The target was a PRC-barrel domain-containing protein from Paenibacillus, possibly just one domain of it. Its binding site spanned a short helix, neighbouring strands and loops, and the binder was a 121-residue nanobody.

Target sequence: MKLLELIGLPVFDIGTGKQVSKVKDICITPDWKITHLQLVSRVRKQDMLIRWEDVTACGDDAVMITSGEAVQMKESASLERAFLSGEAALKGLPVMTSEGSQLGWVADVYFQPNMGNQITGLEISDGLLADLLEGRRQIEGMSRLTWGTDVIVVEESGGASAQSN

Starting nanobody: DVQLQESGGGSVQAGGSLTLSCTASGLDLYAAPMGWYRQAPGKERELIATINSTGSTYYKDSVQGRFIITRDNTGDNTKSTVTLQMNRLKPEDTAVYYCNTVNVIREEETWGQGTRVTVSS

This is the structural model for those sequences.
């Protein structure tokens, strides 16, 4: 499953069936672990967040959470790293080899919704035309990646190819 | 309806401690997050700490490690008491402190009347 598929999905309390909000963004650590979903909030200067451990399912049509009681409120400026927003927003970040060659930009992020909080790979765009003609490249596994503020660095030692398609 | 009542404000010298209390009544299941805000003279109201019904906390960096938020729910979570233990107070902590709750479904805020804290140097 890819993180962009979660964006805009309704969030339901599994115990009551009530909609709490919609997914706005995903909070991620520098070591490639999902920590929280950020929810759409109309409360000024505050983010509504839910911990990943309180997410019970990610489906095609909805995200299910343990309870609306698990919602946290935080100041909006407290988020540093996320998929779509923040100083080091992951989507659209350039991807560079350790030797200075650009592979493209982060288009999306792979994860497995029922298998913990670990991100499993990146989808790389090389521009709209190249994507249409050749498809998007995939990087499997996160061990060779460093998430910088301005770029993602891919370690190229010993066999520097990322997977494609 | 939801009502919030704050207490515990007052004056203290720098380095001292104060405990604020907020009692909430009329909560439904979705009035889960409660928090403390403060407003210093001439400044905007700022969020300083939150706690939800499951005990998850957030602190603004300026108070992290000095302030402790705790919550005690009673009955069916229709009543709650939230406490802010403020330690090692600084003159910069001088403000009116407000208790707040948010209904996360209706996205409605409820505010207390505020309690004044003065920290003298």
């Amino acid at each position: 499953m890819k993180l962009l598929e979660l964006i805009g999905l309704p969030v339901f309390d599994i115990g009551t069936g009530k909609q709490v909000s919609k997914v706005k963004d995903i909070c991620i650590t520098p070591d490639w672990k999902i920590t929280h979903l950020q929810l759409v909030s109309r409360v000024r200067k505050q983010d509504m967040l839910i911990r990943w451990e309180d997410v019970t399912a990610c489906g095609d049509d909805a995200v299910m959470i343990t309870s609306g009681e698990a919602v946290q409120m935080k100041e909006s400026a407290s988020l540093e790293r996320a998929f779509l927003s923040g100083e080091a927003a992951l989507k659209g970040l350039p991807v560079m080899t350790s030797e200075g060659s650009q592979l493209g930009w982060v288009a999306d992020v792979y994860f497995q919704p029922n298998m913990g909080n670990q991100i499993t790979g990146l989808e790389i765009s090389d521009g709209l035309l190249a994507d249409l003609l050749e498809g998007r490249r995939q990087i499997e596994g996160m061990s060779r990646l460093t998430w910088g503020t301005d770029v993602i660095v891919v370690e190229e030692s010993g066999g520097a190819s990322a997977q494609s398609n | 309806d939801v009502q919030l009542q704050e207490s515990g404000g007052g004056s203290v010298q720098a380095g001292g401690s104060l405990t604020l209390s907020c009692t909430a009544s009329g909560l439904d299941l979705y009035a889960a997050p409660m928090g403390w805000y403060r407003q210093a003279p001439g400044k905007e109201r700022e969020l300083i700490a939150t706690i939800n019904s499951t005990g998850s906390t957030y602190y603004k960096d300026s108070v992290q490690g000095r302030f402790i938020i705790t919550r005690d729910n009673t009955g069916d979570n229709t009543k709650s008491t939230v406490t802010l233990q403020m330690n090692r107070l600084k003159p910069e902590d001088t403000a009116v402190y407000y208790c707040n709750t948010v209904n996360v479904i209706r996205e409605e805020e409820t505010w207390g009347q505020g309690t004044r804290v003065t920290v003298s140097s």

Numbering runs sequentially along each chain, without an antibody scheme. Nothing was measured experimentally, so all structures and binding effects are computational predictions.

In the starting model, CDR1 and CDR2 lay along the target's Gly68–Glu69–Ala70 helix and the stretch running on to Glu75. CDR3 reached target Val20, Val71 and the loop around Arg42. Each candidate was built on the best design so far, called the reference, and compared with it.

Introduced into this binder, A32R+Y58E+E109Y was a large predicted setback. Originally, CDR1 Ala32 touched target Glu69, CDR2 Tyr58 lay against Lys74 and Glu75, and CDR3 Glu109 met Val43. The candidate could not be placed confidently, so there were no new contacts to explain the loss.

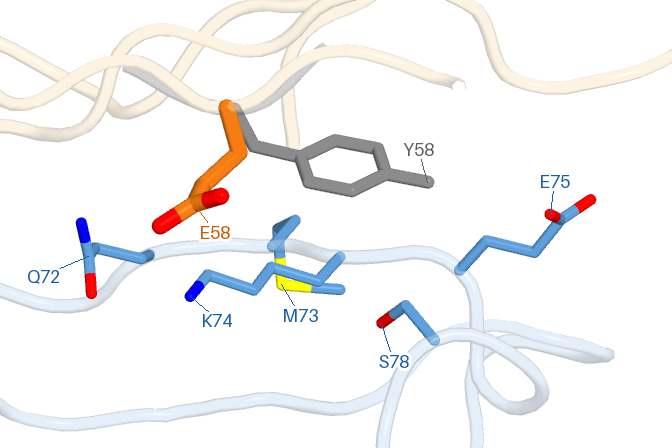
Y58E overlaid on the earlier pose near target Lys74 and Glu75, with the old side chain gray, the new one orange and target residues blue. Only one of the repeated predictions is pictured each time, with dashes for its possible hydrogen bonds; the description keeps to bonds found in a majority of the models.

E109Y alone, scored against the target, gave a large loss in predicted affinity, again without a reliable pose. A bulky ring may fit poorly where the glutamate met target Val43. This substitution could have been enough to sink the previous candidate.

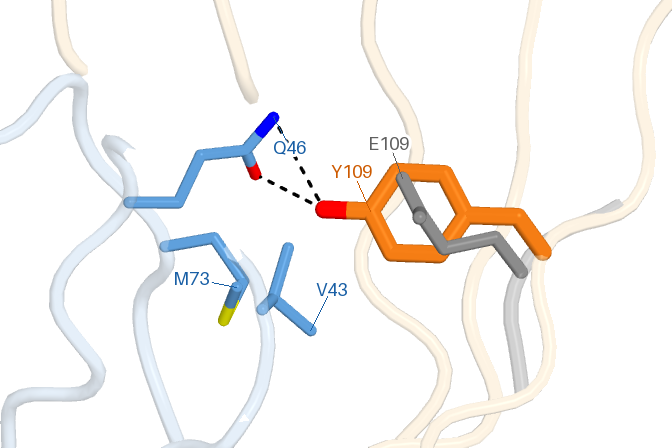
E109Y beside target Val43, Gln46 and Met73.

In the models, P33S+T54S+Y58L appeared to compromise binding severely. Binder Pro33 had rested on target Met73, Thr54 on Ala70, and Tyr58 on Lys74 and Glu75. Each replacement was smaller, suggesting lost packing, but no dependable complex emerged to confirm that.

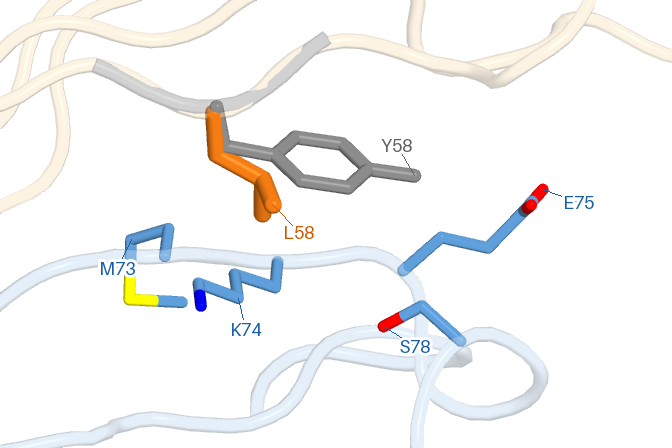
Y58L overlaid on the earlier pose near target Met73, Lys74 and Glu75.

The S53G candidate showed better predicted binding and became the reference. In CDR2, Ser53 had simply packed against target Glu69, whereas Gly53 made a backbone-to-backbone hydrogen bond with it. Binder Asn52 also gained packing on Val71, and Thr54 on Glu69. Removing the side chain probably let the loop settle closer to the helix.

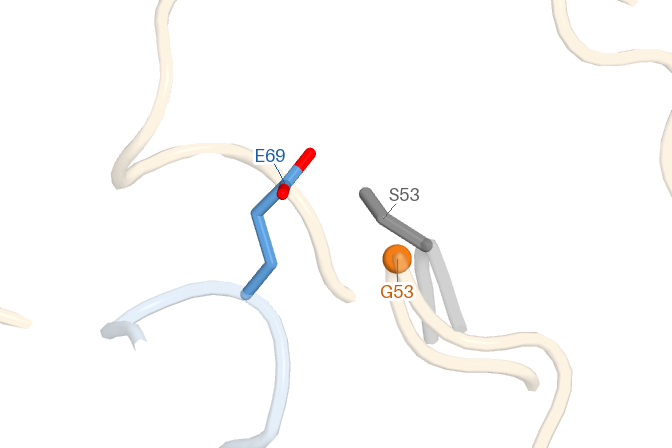
S53G beside target Glu69.

With T50K+Y58K+V104P, the binder's modelled hold was much looser, and its placement uncertain. CDR2 Thr50 had packed on target Met73 and hydrogen-bonded to its backbone, a job a long lysine might do badly. However, the candidate also replaced Tyr58 and altered CDR3 Val104, which sat on target Val71, so the cause stayed open.

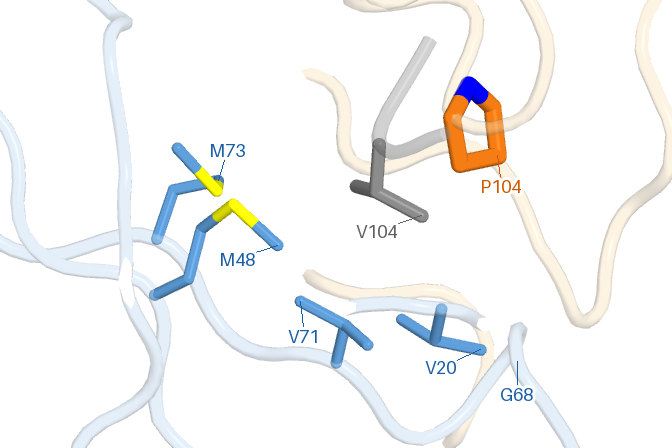
V104P overlaid on the earlier pose near target Val20, Met48 and Val71.

T50K+Y58F+E109D was a major setback for predicted binding, with no trustworthy pose. Two substitutions were conservative, removing the hydroxyl from binder Tyr58 and shortening the acid near target Val43. That made the lysine beside target Met73 a natural suspect, although it was never tested alone.

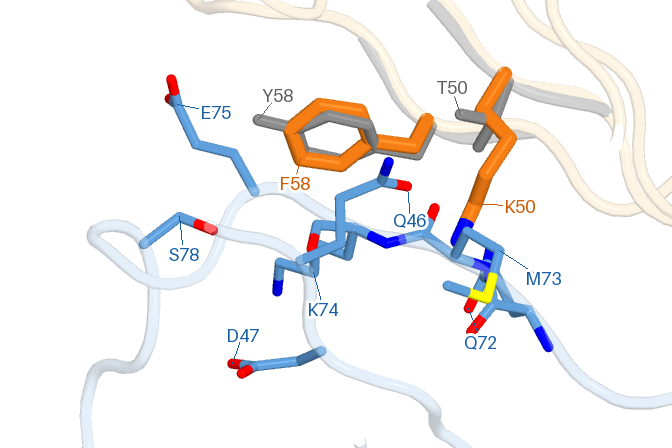
T50K+Y58F overlaid on the earlier pose along target Gln72 to Glu75.

Candidate L29I+Y30F+N52T suffered a steep loss in computed affinity and had no convincing placement. In the reference, CDR1 Leu29 touched target Glu69, Tyr30 hydrogen-bonded to Asp13 and Thr16, and CDR2 Asn52 bonded to the Ala70 backbone. Phenylalanine lacks the hydroxyl and threonine has less reach than asparagine, so lost hydrogen bonds were a plausible cause.

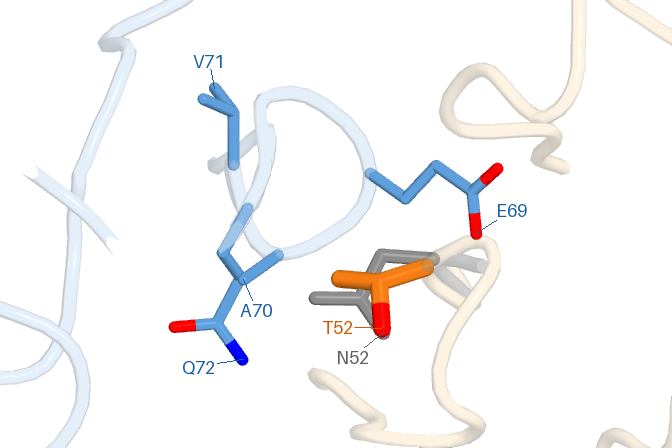
N52T beside target Glu69, Ala70 and Val71.

P33Y+I105F+E109G appeared to compromise binding in the prediction. Tyr33 kept the proline's contact with target Met73 and added a hydrogen bond to Gln46. In CDR3, Ile105 had touched Lys18, while Phe105 also reached Asp13, Val20 and Gly68. Against that, Gly109 lost Val43, binder Leu29 left Glu69, and Tyr30 lost Thr16 and Lys18. The new rings may have gained their contacts at those neighbours' expense.

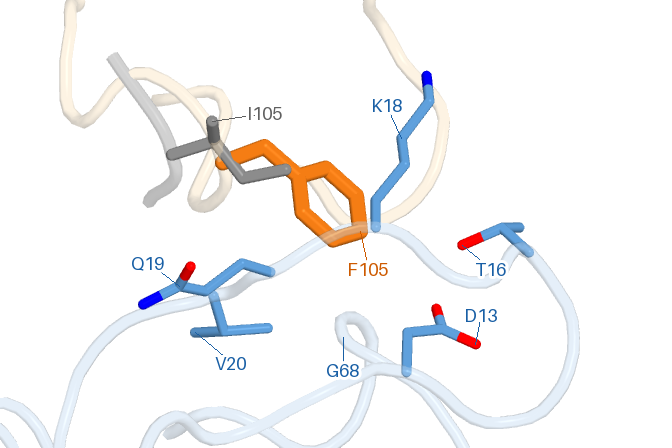
I105F among target Asp13, Lys18, Val20 and Gly68.

The A31Y candidate showed poorer predicted binding. CDR1 Ala31 had no stable contact with the target, and the tyrosine only grazed Gly68 and Glu69. The ring added little, but the contacts did not explain why it hurt.

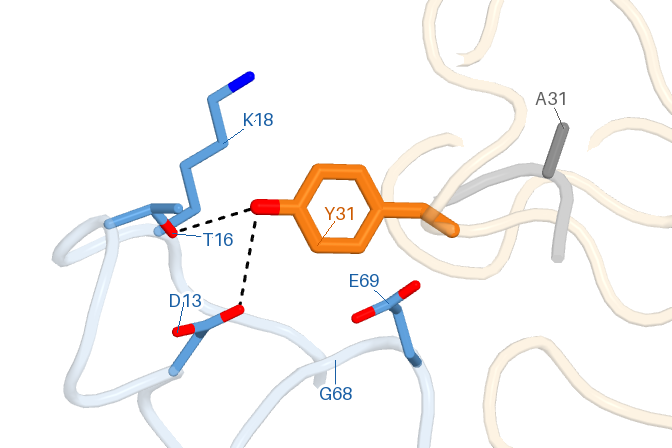
A31Y near target Gly68 and Glu69.

I105S loosened the binder's computed hold. The isoleucine had packed on target Lys18, and the serine instead hydrogen-bonded to the Gln19 backbone. In this setting, the polar bond apparently did not repay the lost nonpolar contact.

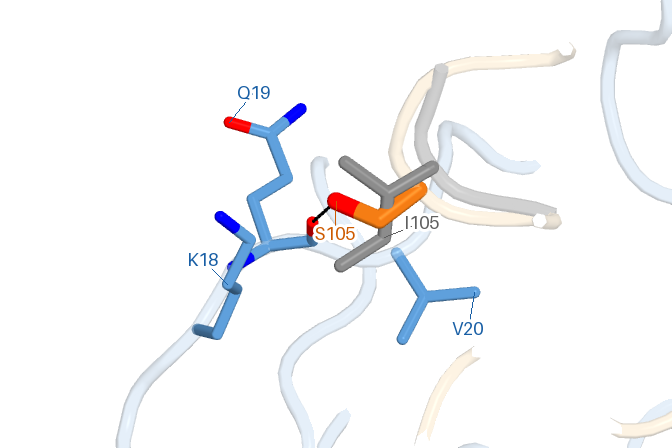
I105S beside target Lys18, Gln19 and Val20.

Introduced into the reference, V104I was roughly neutral for predicted binding and was not kept. Valine had touched target Val71, and isoleucine extended to Val20, Met48 and Gly68 too, while binder Glu107 lost its packing on Ser41. This greasy patch seemed to accept a larger side chain without rewarding it.

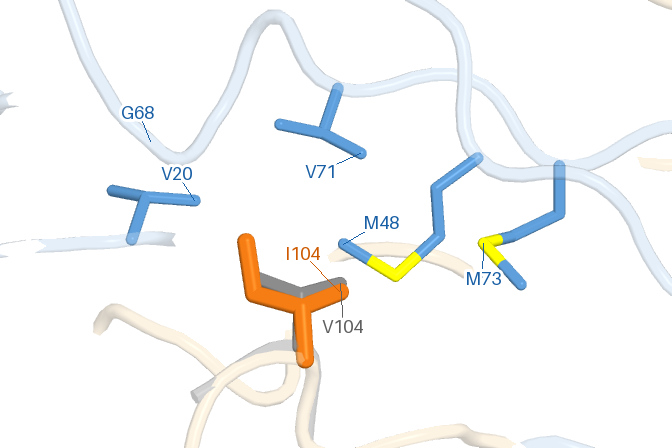
V104I among target Val20, Met48, Gly68 and Val71.

L29P+S56E+E109K brought a large drop in predicted affinity. Binder Leu29 had contacted target Glu69, CDR2 Ser56 had only brushed Arg51 and Gln72, and Glu109 had met Val43. Proline could distort CDR1, and lysine could be unwelcome near the target's arginine-bearing loop, but without a reliable pose both remained guesses.

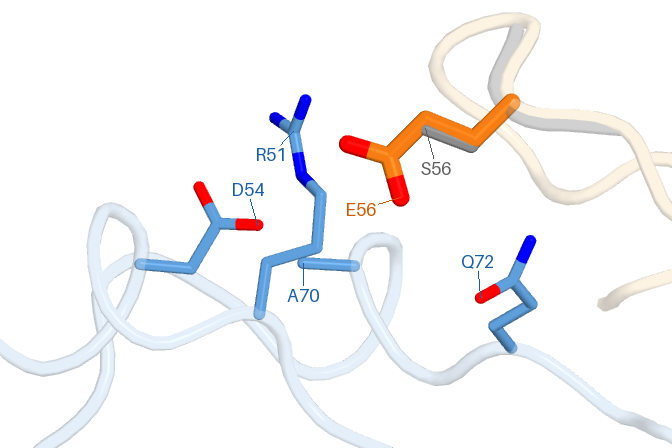
S56E overlaid on the earlier pose near target Arg51 and Gln72.

G53V appeared to weaken modelled binding sharply. Valine packed on target Glu69 in place of glycine's backbone hydrogen bond. CDR1 contacts changed too, with Leu29 leaving Glu69 and Tyr30 trading Thr16 and Lys18 for Glu69. Glycine thus beat both serine and valine, suggesting little room for a side chain here.

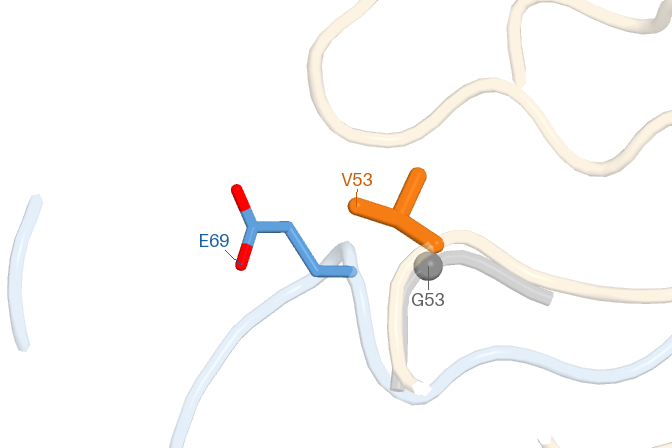
G53V against target Glu69.

The L29F+Y58G+V104R candidate showed far poorer predicted binding and no credible pose. It enlarged the residue on target Glu69, removed the ring from Lys74 and Glu75, and put a charge where valine had met Val71. Any of these could have contributed.

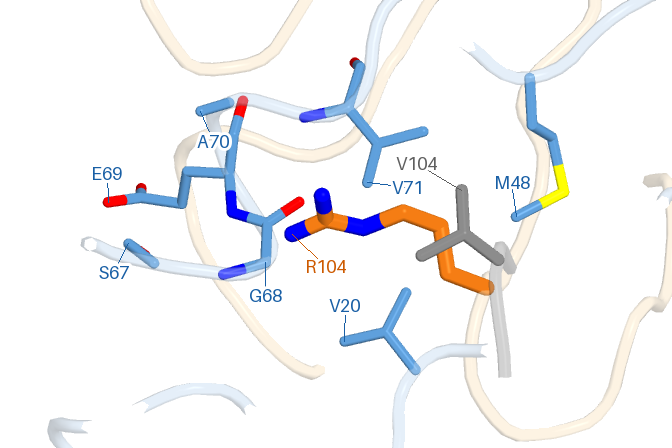
V104R overlaid on the earlier pose near target Val20, Met48 and Val71.

Under Y58F+V104T+I105F, the expected hold was much looser. Binder Tyr58 lost its hydroxyl near target Lys74 and Glu75, the valine on Val71 became polar, and the isoleucine on Lys18 became aromatic. The resulting complex was too uncertain to show which mattered.

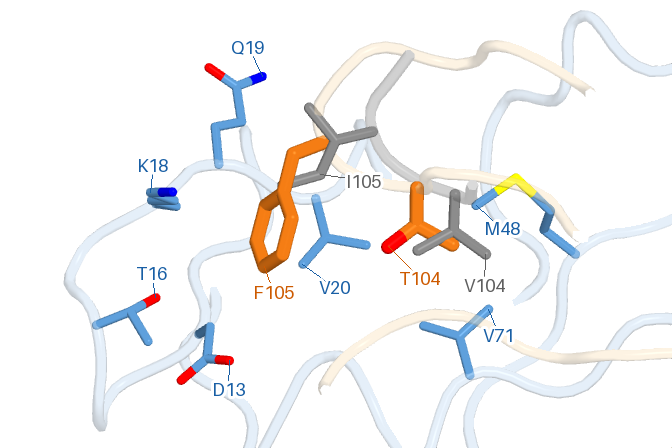
V104T+I105F near target Lys18, Val20, Met48 and Val71.

P33I+T54Q+I105S was a predicted improvement and became the reference. Where Pro33 had touched only target Met73, Ile33 covered Val71, Gln72 and Met73. Gln54 kept the threonine's packing on Glu69 and Ala70, and position 105 moved from Lys18 to Val20.

The pose shifted as well. Binder Tyr37 gained a hydrogen bond to target Arg44, and Asn52 one to the Glu69 backbone. Tyr30 gave up its bonds to Asp13 and Thr16 and packed on Glu69, which Leu29 left. The broader packing of Ile33 was an attractive explanation, but it was never isolated. I105S had hurt on its own, so it was either carried by the others or suited the new pose.

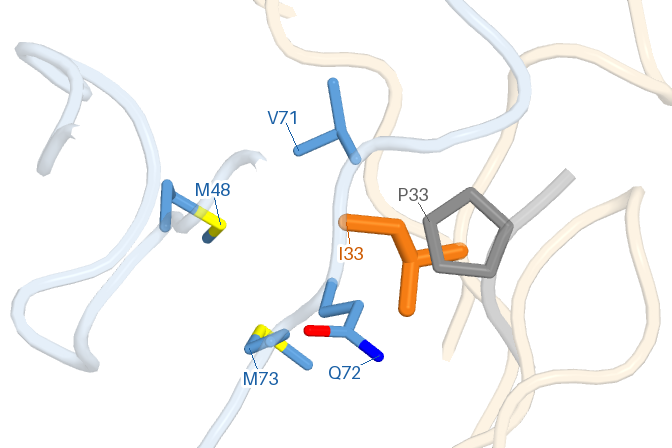
P33I against target Val71, Gln72 and Met73.

The best design overall was therefore S53G+P33I+T54Q+I105S. It was predicted to bind far better than the start, with a confidently modelled interface.

Final nanobody: DVQLQESGGGSVQAGGSLTLSCTASGLDLYAAIMGWYRQAPGKERELIATINGQGSTYYKDSVQGRFIITRDNTGDNTKSTVTLQMNRLKPEDTAVYYCNTVNVSREEETWGQGTRVTVSS

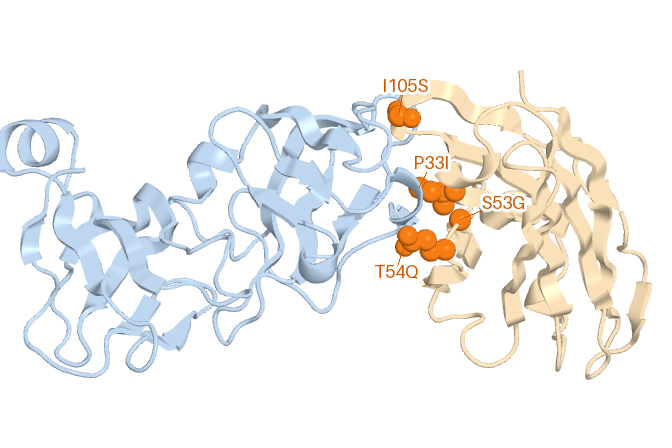
The final complex, with the target pale blue, the binder pale orange and side chains that differ from the start as orange spheres.

Overall, the predictions favored a close fit along target Glu69 to Glu75. That meant glycine at binder position 53, the only substitution that helped alone, with Asn52 and Thr50 hydrogen-bonding to the target's backbone. The best design also laid nonpolar Ile33 over Val71 to Met73, Gln54 on Glu69 and Ala70, and Tyr58 on Lys74 and Glu75. Every candidate that replaced Tyr58 fared much worse, though each carried other substitutions.

Around that core, the models favored valine or isoleucine at binder position 104, near target Met48, while the best choice at 105 seemed to depend on context. Acidic residues met the target's basic ones in the final model, with salt bridges from binder Asp28 to Lys18 and from Glu109 to Arg44, which framework Tyr37 also hydrogen-bonded.

The clearest things to avoid were valine at binder position 53 and tyrosine at 109 or 31. Lysine at 50 and polar or charged residues at 104 were suspect only from combinations. Extra contacts alone did not reliably improve predicted binding.